# Designing an antibody against a PadR-family regulator

How does an antibody grip a surface made mostly of long, flexible, polar side chains? That is the problem posed by this site on a PadR N-terminal domain-containing transcription regulator from Bacillales. Its helices present lysines (K22, K32, K33) and glutamines (Q35, Q36) among a few hydrophobic residues (V19, I29, I37), while loops add E23, Q40 and E41. Polar groups that give up water need new partners in return.

Target sequence: MSIRSQLLKGILDGCVLAVIEKEPVYGYILSKKLQQIGLQEISEGTLYPVLLRLQKNGWIHGEMRPSDSGPSRKYYELTEKGKSALDEITTEWQQIAAPVQLLLKGRSEDA

Starting antibody Fv: VH: QVQLQQPGADLVRPGVSVKLSCKASGYDFELYNINWVKQRPGQGLEWIGMIIPFLDATRLSQKFKDKATLTVDKSSSTAYMQLSSPTSEDSAVYYCARQDPETYGLDYWGQGTLVTVSA VL: DIVLTQSPASLTVSLGQRATISCRASKSFTTGGNIYLEWYQQKPGQPPKLLIYRVSNLESGIPARFSGSGSRTDFTLTINPVEADDVATYYCQQFYGLPGTFGGGTKLEIK

Antibody residues carry the prefix H: for the heavy chain or L: for the light chain, and target residues have none. Numbering is sequential along each chain. All structures and outcomes here are computed predictions, untested in the laboratory.

## Trial 1. What happens when two rings leave CDR-H3?

Changing P to N at position H:101 and Y to G at position H:104 leaves predicted binding about the same. H:P101 rests against K32, Q35 and Q36, whereas asparagine keeps only the glutamines and adds a backbone hydrogen bond to Q40. H:Y104 hydrogen-bonds to the Q35 backbone and lies against Q40, which glycine merely grazes.

Elsewhere, H:D100 gains a salt bridge with K32 and H:L55 meets K22, perhaps offsetting the losses. The starting design stays.

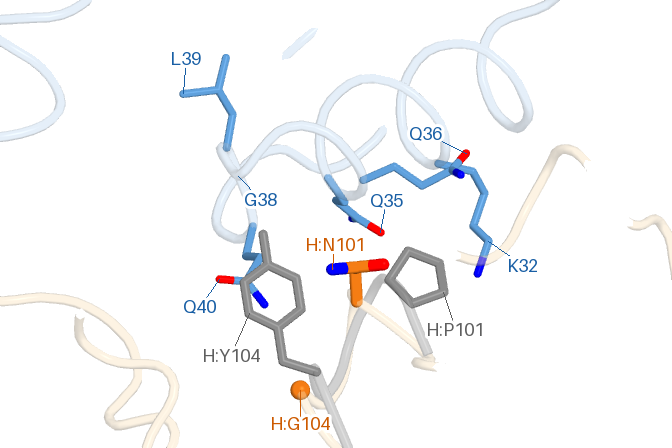
P to N at H:101 and Y to G at H:104 near K32, Q35, Q36 and Q40, with old side chains gray, new ones orange and target residues blue. Each close-up shows one of several predicted models, with close polar atoms joined by dashes; the description keeps to bonds found in a majority of the models.

## Trial 2. How does glutamine fare at H:53?

The change from P to Q at position H:53 is predicted to weaken binding greatly, and is dropped. This CDR-H2 proline only brushes Q36, yet the variant cannot be placed reliably on the target. Direct contacts do not explain this. Proline restricts the backbone, so it may shape the loop that presents H:I52 and H:F54.

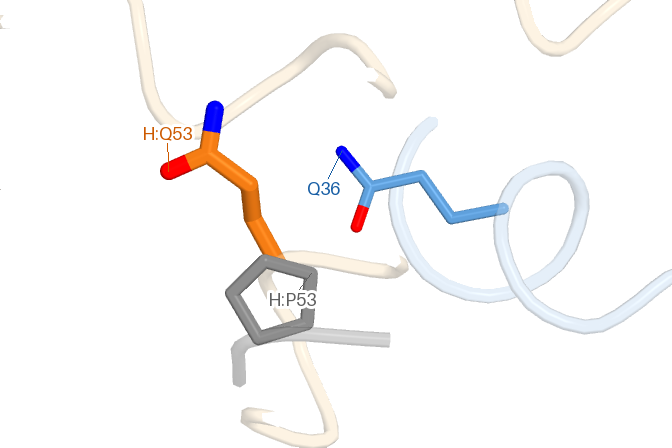
P to Q at H:53, shown with Q36.

## Trial 3. What follows from changing two polar residues in CDR-H1?

With Y to F at position H:32 and N to D at position H:33, the variant scores far below the starting design and is discarded. H:Y32 hydrogen-bonds to K32, while H:N33 lies against Q36 and bonds to both its backbone and its side chain.

No dependable arrangement emerges for the variant. Phenylalanine lacks the hydroxyl, and aspartate replaces a hydrogen-bond donor with a negative charge, but this trial cannot separate their effects.

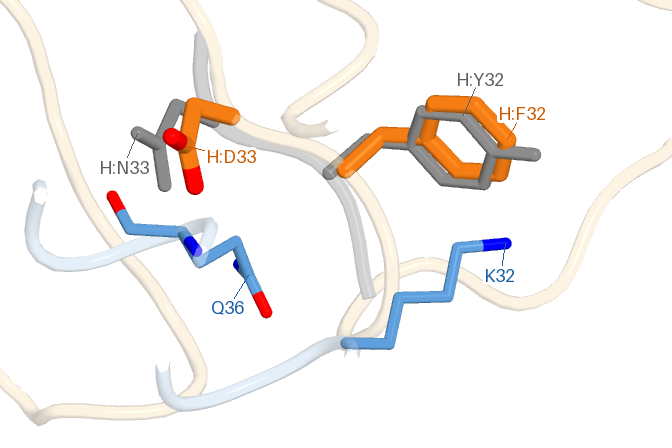
Y to F at H:32 and N to D at H:33 near K32 and Q36, with the variant laid onto the earlier design's pose.

## Trial 4. What about lysine at H:101 with isoleucine at L:36?

Together, P to K at position H:101 and Y to I at position L:36 are predicted to weaken binding sharply. The proline sits against K32, Q35 and Q36, and the tyrosine against Q40. Where their replacements would sit is uncertain, since the complex is no longer modelled reliably. Repulsion from K32 or loss of the aromatic surface could be responsible. Neither change is kept.

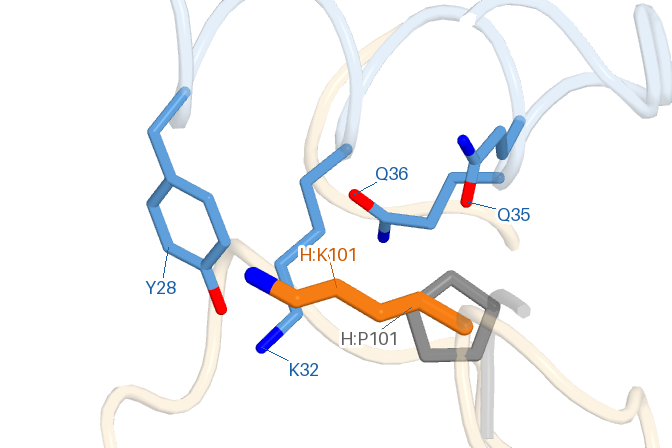
P to K at H:101 near K32, Q35 and Q36, with the variant laid onto the earlier design's pose.

## Trial 5. How do smaller side chains at H:30 and H:104 compare?

The variant with E to D at position H:30 and Y to T at position H:104 scores above the starting design. Aspartate, like glutamate, bonds to Q36 through its backbone and remains near the like-charged E23. Threonine keeps contact with Q40 but loses the bond to the Q35 backbone.

Meanwhile H:E102 settles against Q35, L:Y36 gains a hydrogen bond to E41, and H:L55 eases off I37. The gain may come from this resettling, though neither change can be credited alone. Both are carried forward in the best design so far.

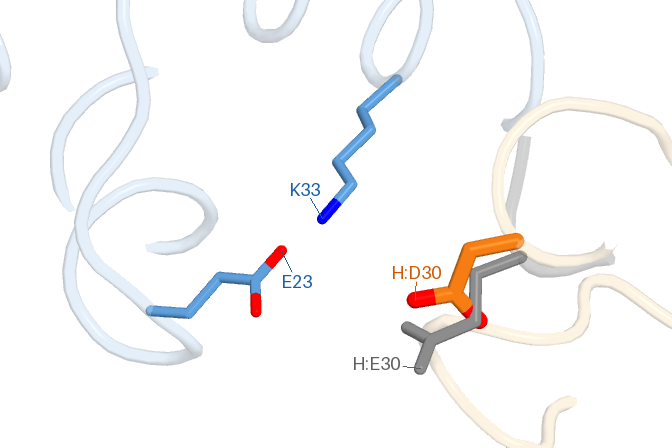
E to D at H:30, shown with E23 and K33.

## Trial 6. What does tyrosine do at H:33?

Changing N to Y at position H:33 is predicted to weaken binding severely, so asparagine stays. Its compact amide bonds to the backbone and side chain of Q36, while the tyrosine variant has no trustworthy placement. Given that aspartate also features in a large loss, this position probably needs both the size and the bonding pattern of asparagine.

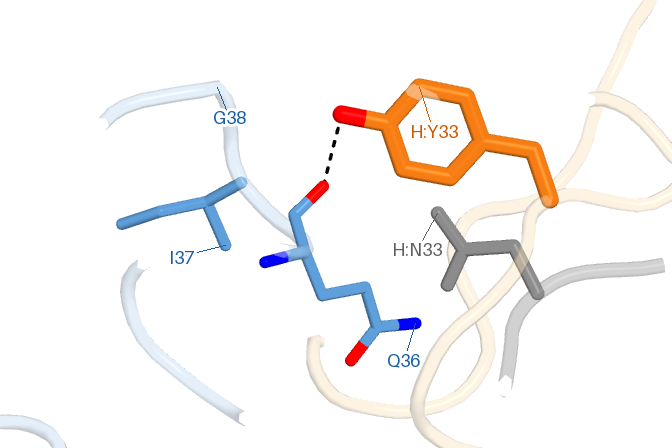
N to Y at H:33, shown with Q36, I37 and G38.

## Trial 7. What does tryptophan do at H:55?

With L to W at position H:55, the variant scores below the best design so far. Leucine only skims K22 and I37. Tryptophan lies against both, reaches V19 and hydrogen-bonds to the K33 backbone.

Its neighbours shift, however. H:Y32 and H:I52 gain contact with Q36, but H:F54 leaves Q36 and I37 for K22. Displacing that ring may cost more than the new contacts return, and leucine is retained.

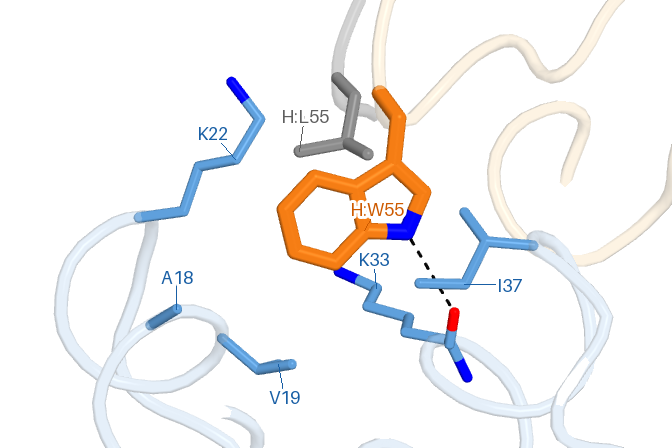
L to W at H:55, shown with V19, K22, K33 and I37.

## Trial 8. And tryptophan at H:54?

The change from F to W at position H:54 is predicted to strengthen binding. Phenylalanine rests on K33, Q36 and I37. Tryptophan keeps K33, trades I37 for V19 and K22, and hydrogen-bonds to Q36, against which H:I52 now also rests.

The indole seems well suited to this mixed surface: its broad face can cover valine and the hydrocarbon stems of lysines, while its NH offers a polar partner. This becomes the best design so far.

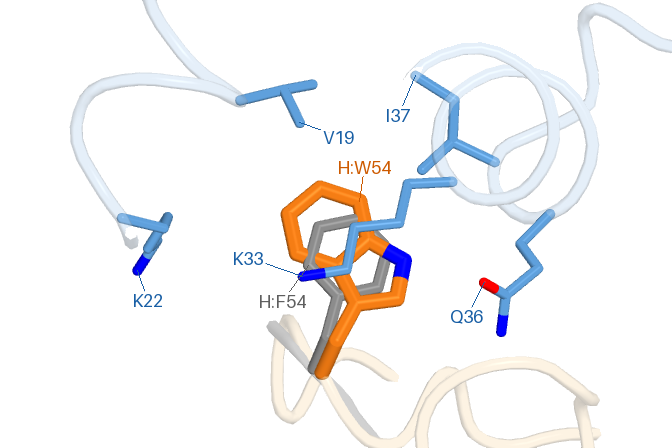
F to W at H:54, shown with V19, K22, K33, Q36 and I37.

## Trial 9. What does reversing the charge at H:102 do?

Changing E to K at position H:102 makes no clear difference to predicted binding. Either side chain leans on the uncharged Q35, suggesting that the contact depends little on charge. Glutamate stays.

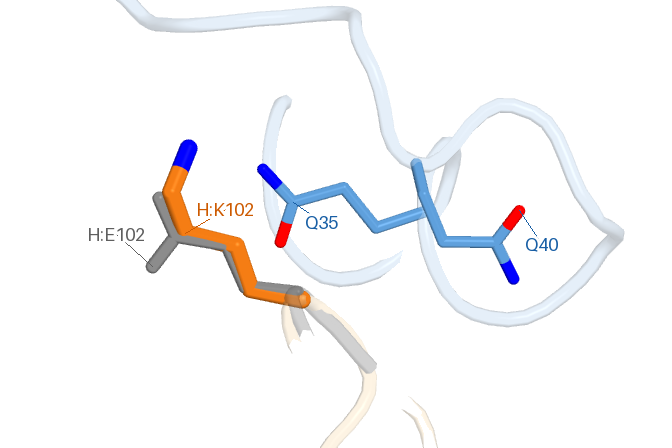
E to K at H:102, shown with Q35 and Q40.

## Trial 10. How does an amide compare with leucine at H:31?

L to Q at position H:31 is predicted to weaken binding, and is not kept. Leucine nestles among I29, K32 and K33, whereas glutamine holds only K32. H:W54 also swaps its hydrogen bond from Q36 to the K33 backbone, and H:L55 meets K22. Isoleucine and the lysine stems appear to form a greasy patch that suits leucine better.

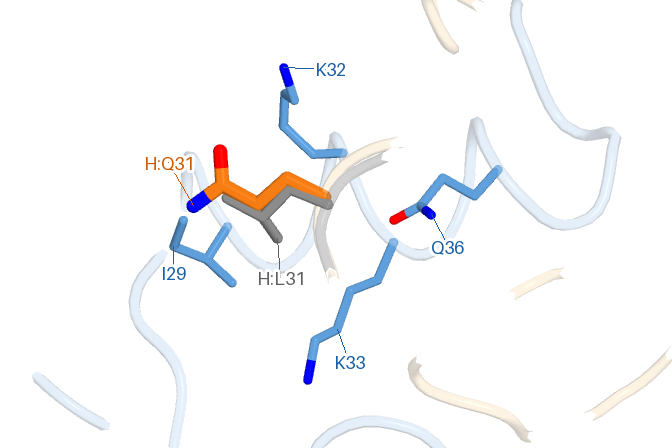
L to Q at H:31, shown with I29, K32, K33 and Q36.

## Trial 11. What happens when only the H:32 hydroxyl goes?

On its own, Y to F at position H:32 scores level with the best design so far. The hydrogen bond to K32 disappears, and the ring just grazes Q36. K32 also loses H:P101 but gains a salt bridge with H:E102, which may compensate.

This points toward aspartate at H:33 as the cause of the loss in trial 3, although the surrounding design differs. Tyrosine remains.

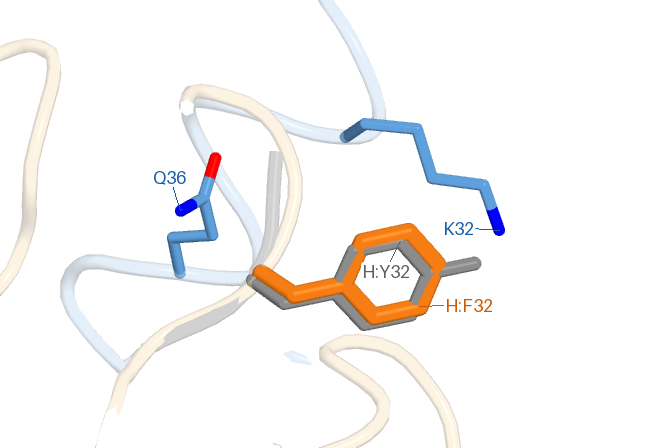
Y to F at H:32, shown with K32 and Q36.

## Trial 12. What about an acid at H:31 with an amide at L:27?

Combining L to D at position H:31 with K to N at position L:27 gives a variant that scores below the best design so far. Aspartate might be expected to pair with K32 or K33, but it loses leucine's contacts with both and only brushes I29 and Q36. H:W54 and H:L55 shift as in trial 10.

Neither residue at L:27 makes lasting contact with the target, so losing leucine is the likelier cause. Both changes are dropped.

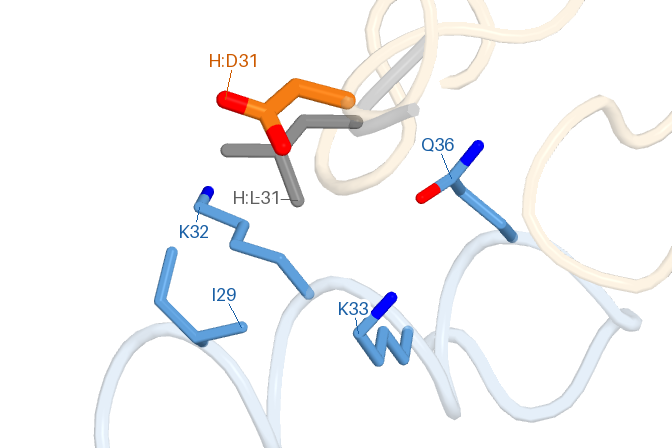
L to D at H:31, shown with I29, K32, K33 and Q36.

## Trial 13. How does leucine fare at L:27?

Predicted binding is essentially unchanged by K to L at position L:27. Neither side chain engages the target consistently, which supports the reading of trial 12. Lysine is kept.

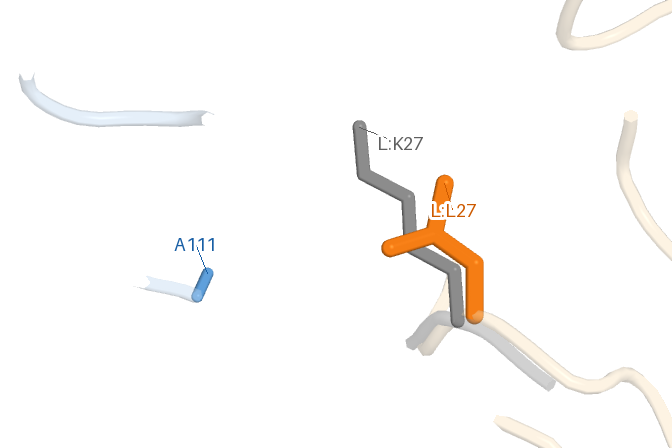
K to L at L:27, shown with A111.

## Trial 14. What if H:30 and H:54 revert?

Restoring D to E at position H:30 and W to F at position H:54 is predicted to weaken binding. The acid's contacts stay the same. Phenylalanine regains I37 but gives up V19, K22 and the hydrogen bond to Q36. Trial 8 suggests that this accounts for at least part of the loss. H:D30 and H:W54 stay.

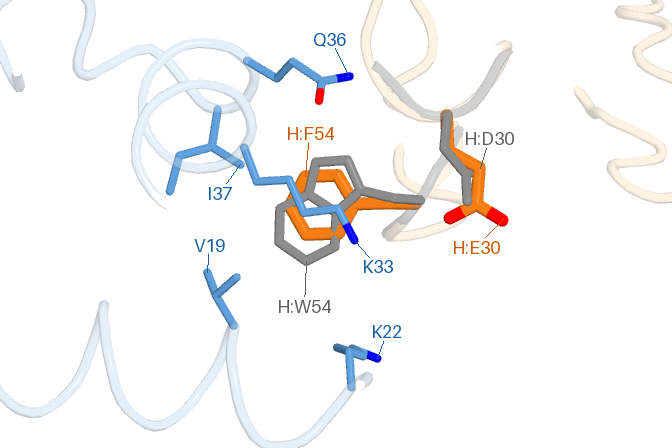
D to E at H:30 and W to F at H:54, shown with V19, K22, K33, Q36 and I37.

## Trial 15. What does tyrosine at H:104 do alongside a CDR-L3 change?

With T to Y at position H:104 and P to L at position L:99, the variant scores about the same as the best design so far. Tyrosine keeps Q40 and adds hydrogen bonds to the backbones of Q35 and G38. Neither residue at L:99 has a steady target contact.

L:L98 reaches I37 and H:E102 pairs with K32, but H:P101 lifts away from K32, Q35 and Q36. Gains and losses apparently cancel, and neither change is adopted.

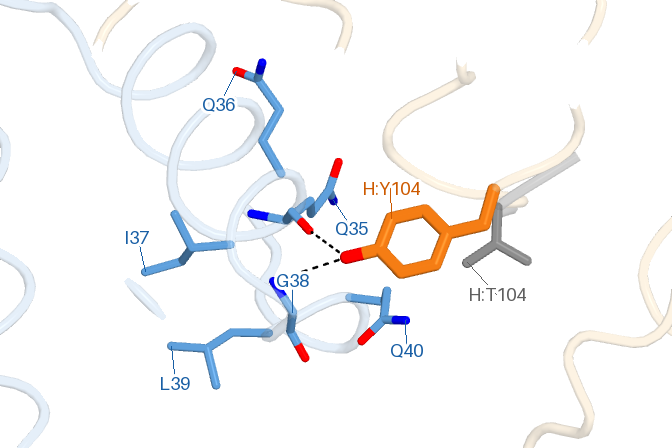
T to Y at H:104, shown with Q35, G38 and Q40.

## What does this target want from a binder?

The best design overall comes from trial 8 and carries E to D at H:30, F to W at H:54 and Y to T at H:104. It scores far above the starting design, and its interface is modelled with confidence.

Final antibody Fv: VH: QVQLQQPGADLVRPGVSVKLSCKASGYDFDLYNINWVKQRPGQGLEWIGMIIPWLDATRLSQKFKDKATLTVDKSSSTAYMQLSSPTSEDSAVYYCARQDPETTGLDYWGQGTLVTVSA VL: DIVLTQSPASLTVSLGQRATISCRASKSFTTGGNIYLEWYQQKPGQPPKLLIYRVSNLESGIPARFSGSGSRTDFTLTINPVEADDVATYYCQQFYGLPGTFGGGTKLEIK

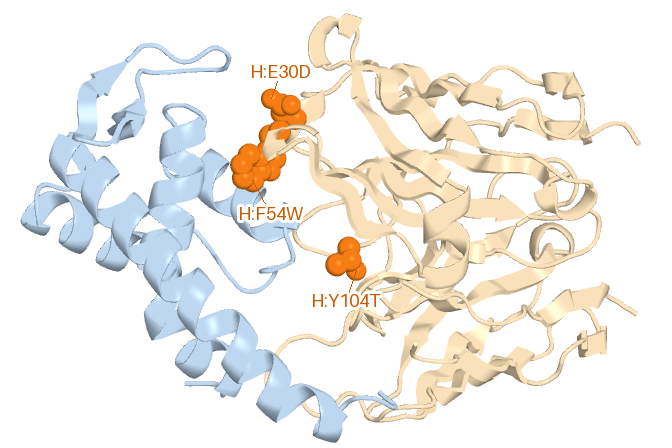
The whole final complex, with the target pale blue, the binder pale orange and side chains that differ from the start as orange spheres.

The predictions favor an interface centred on Q36, held by a small amide at H:33, the backbone of H:30 and tryptophan at H:54, which also covers V19, K22 and K33. They favor hydrophobic leucine at H:31 against I29 and the lysine stems, and proline at H:53, probably for loop shape. H:P101 and H:T104 extend the contact to Q35 and Q40, while L:N34 and L:Y36 hydrogen-bond to E41.

There appears to be latitude in the H:32 hydroxyl, the charge at H:102, the size at H:104 and the residue at L:27. The predictions argue against polar residues at H:31, bulk or probably charge at H:33, tryptophan at H:55, and lysine at H:101 combined with isoleucine at L:36. On this surface, a new contact seems worth having only when weighed against those it displaces.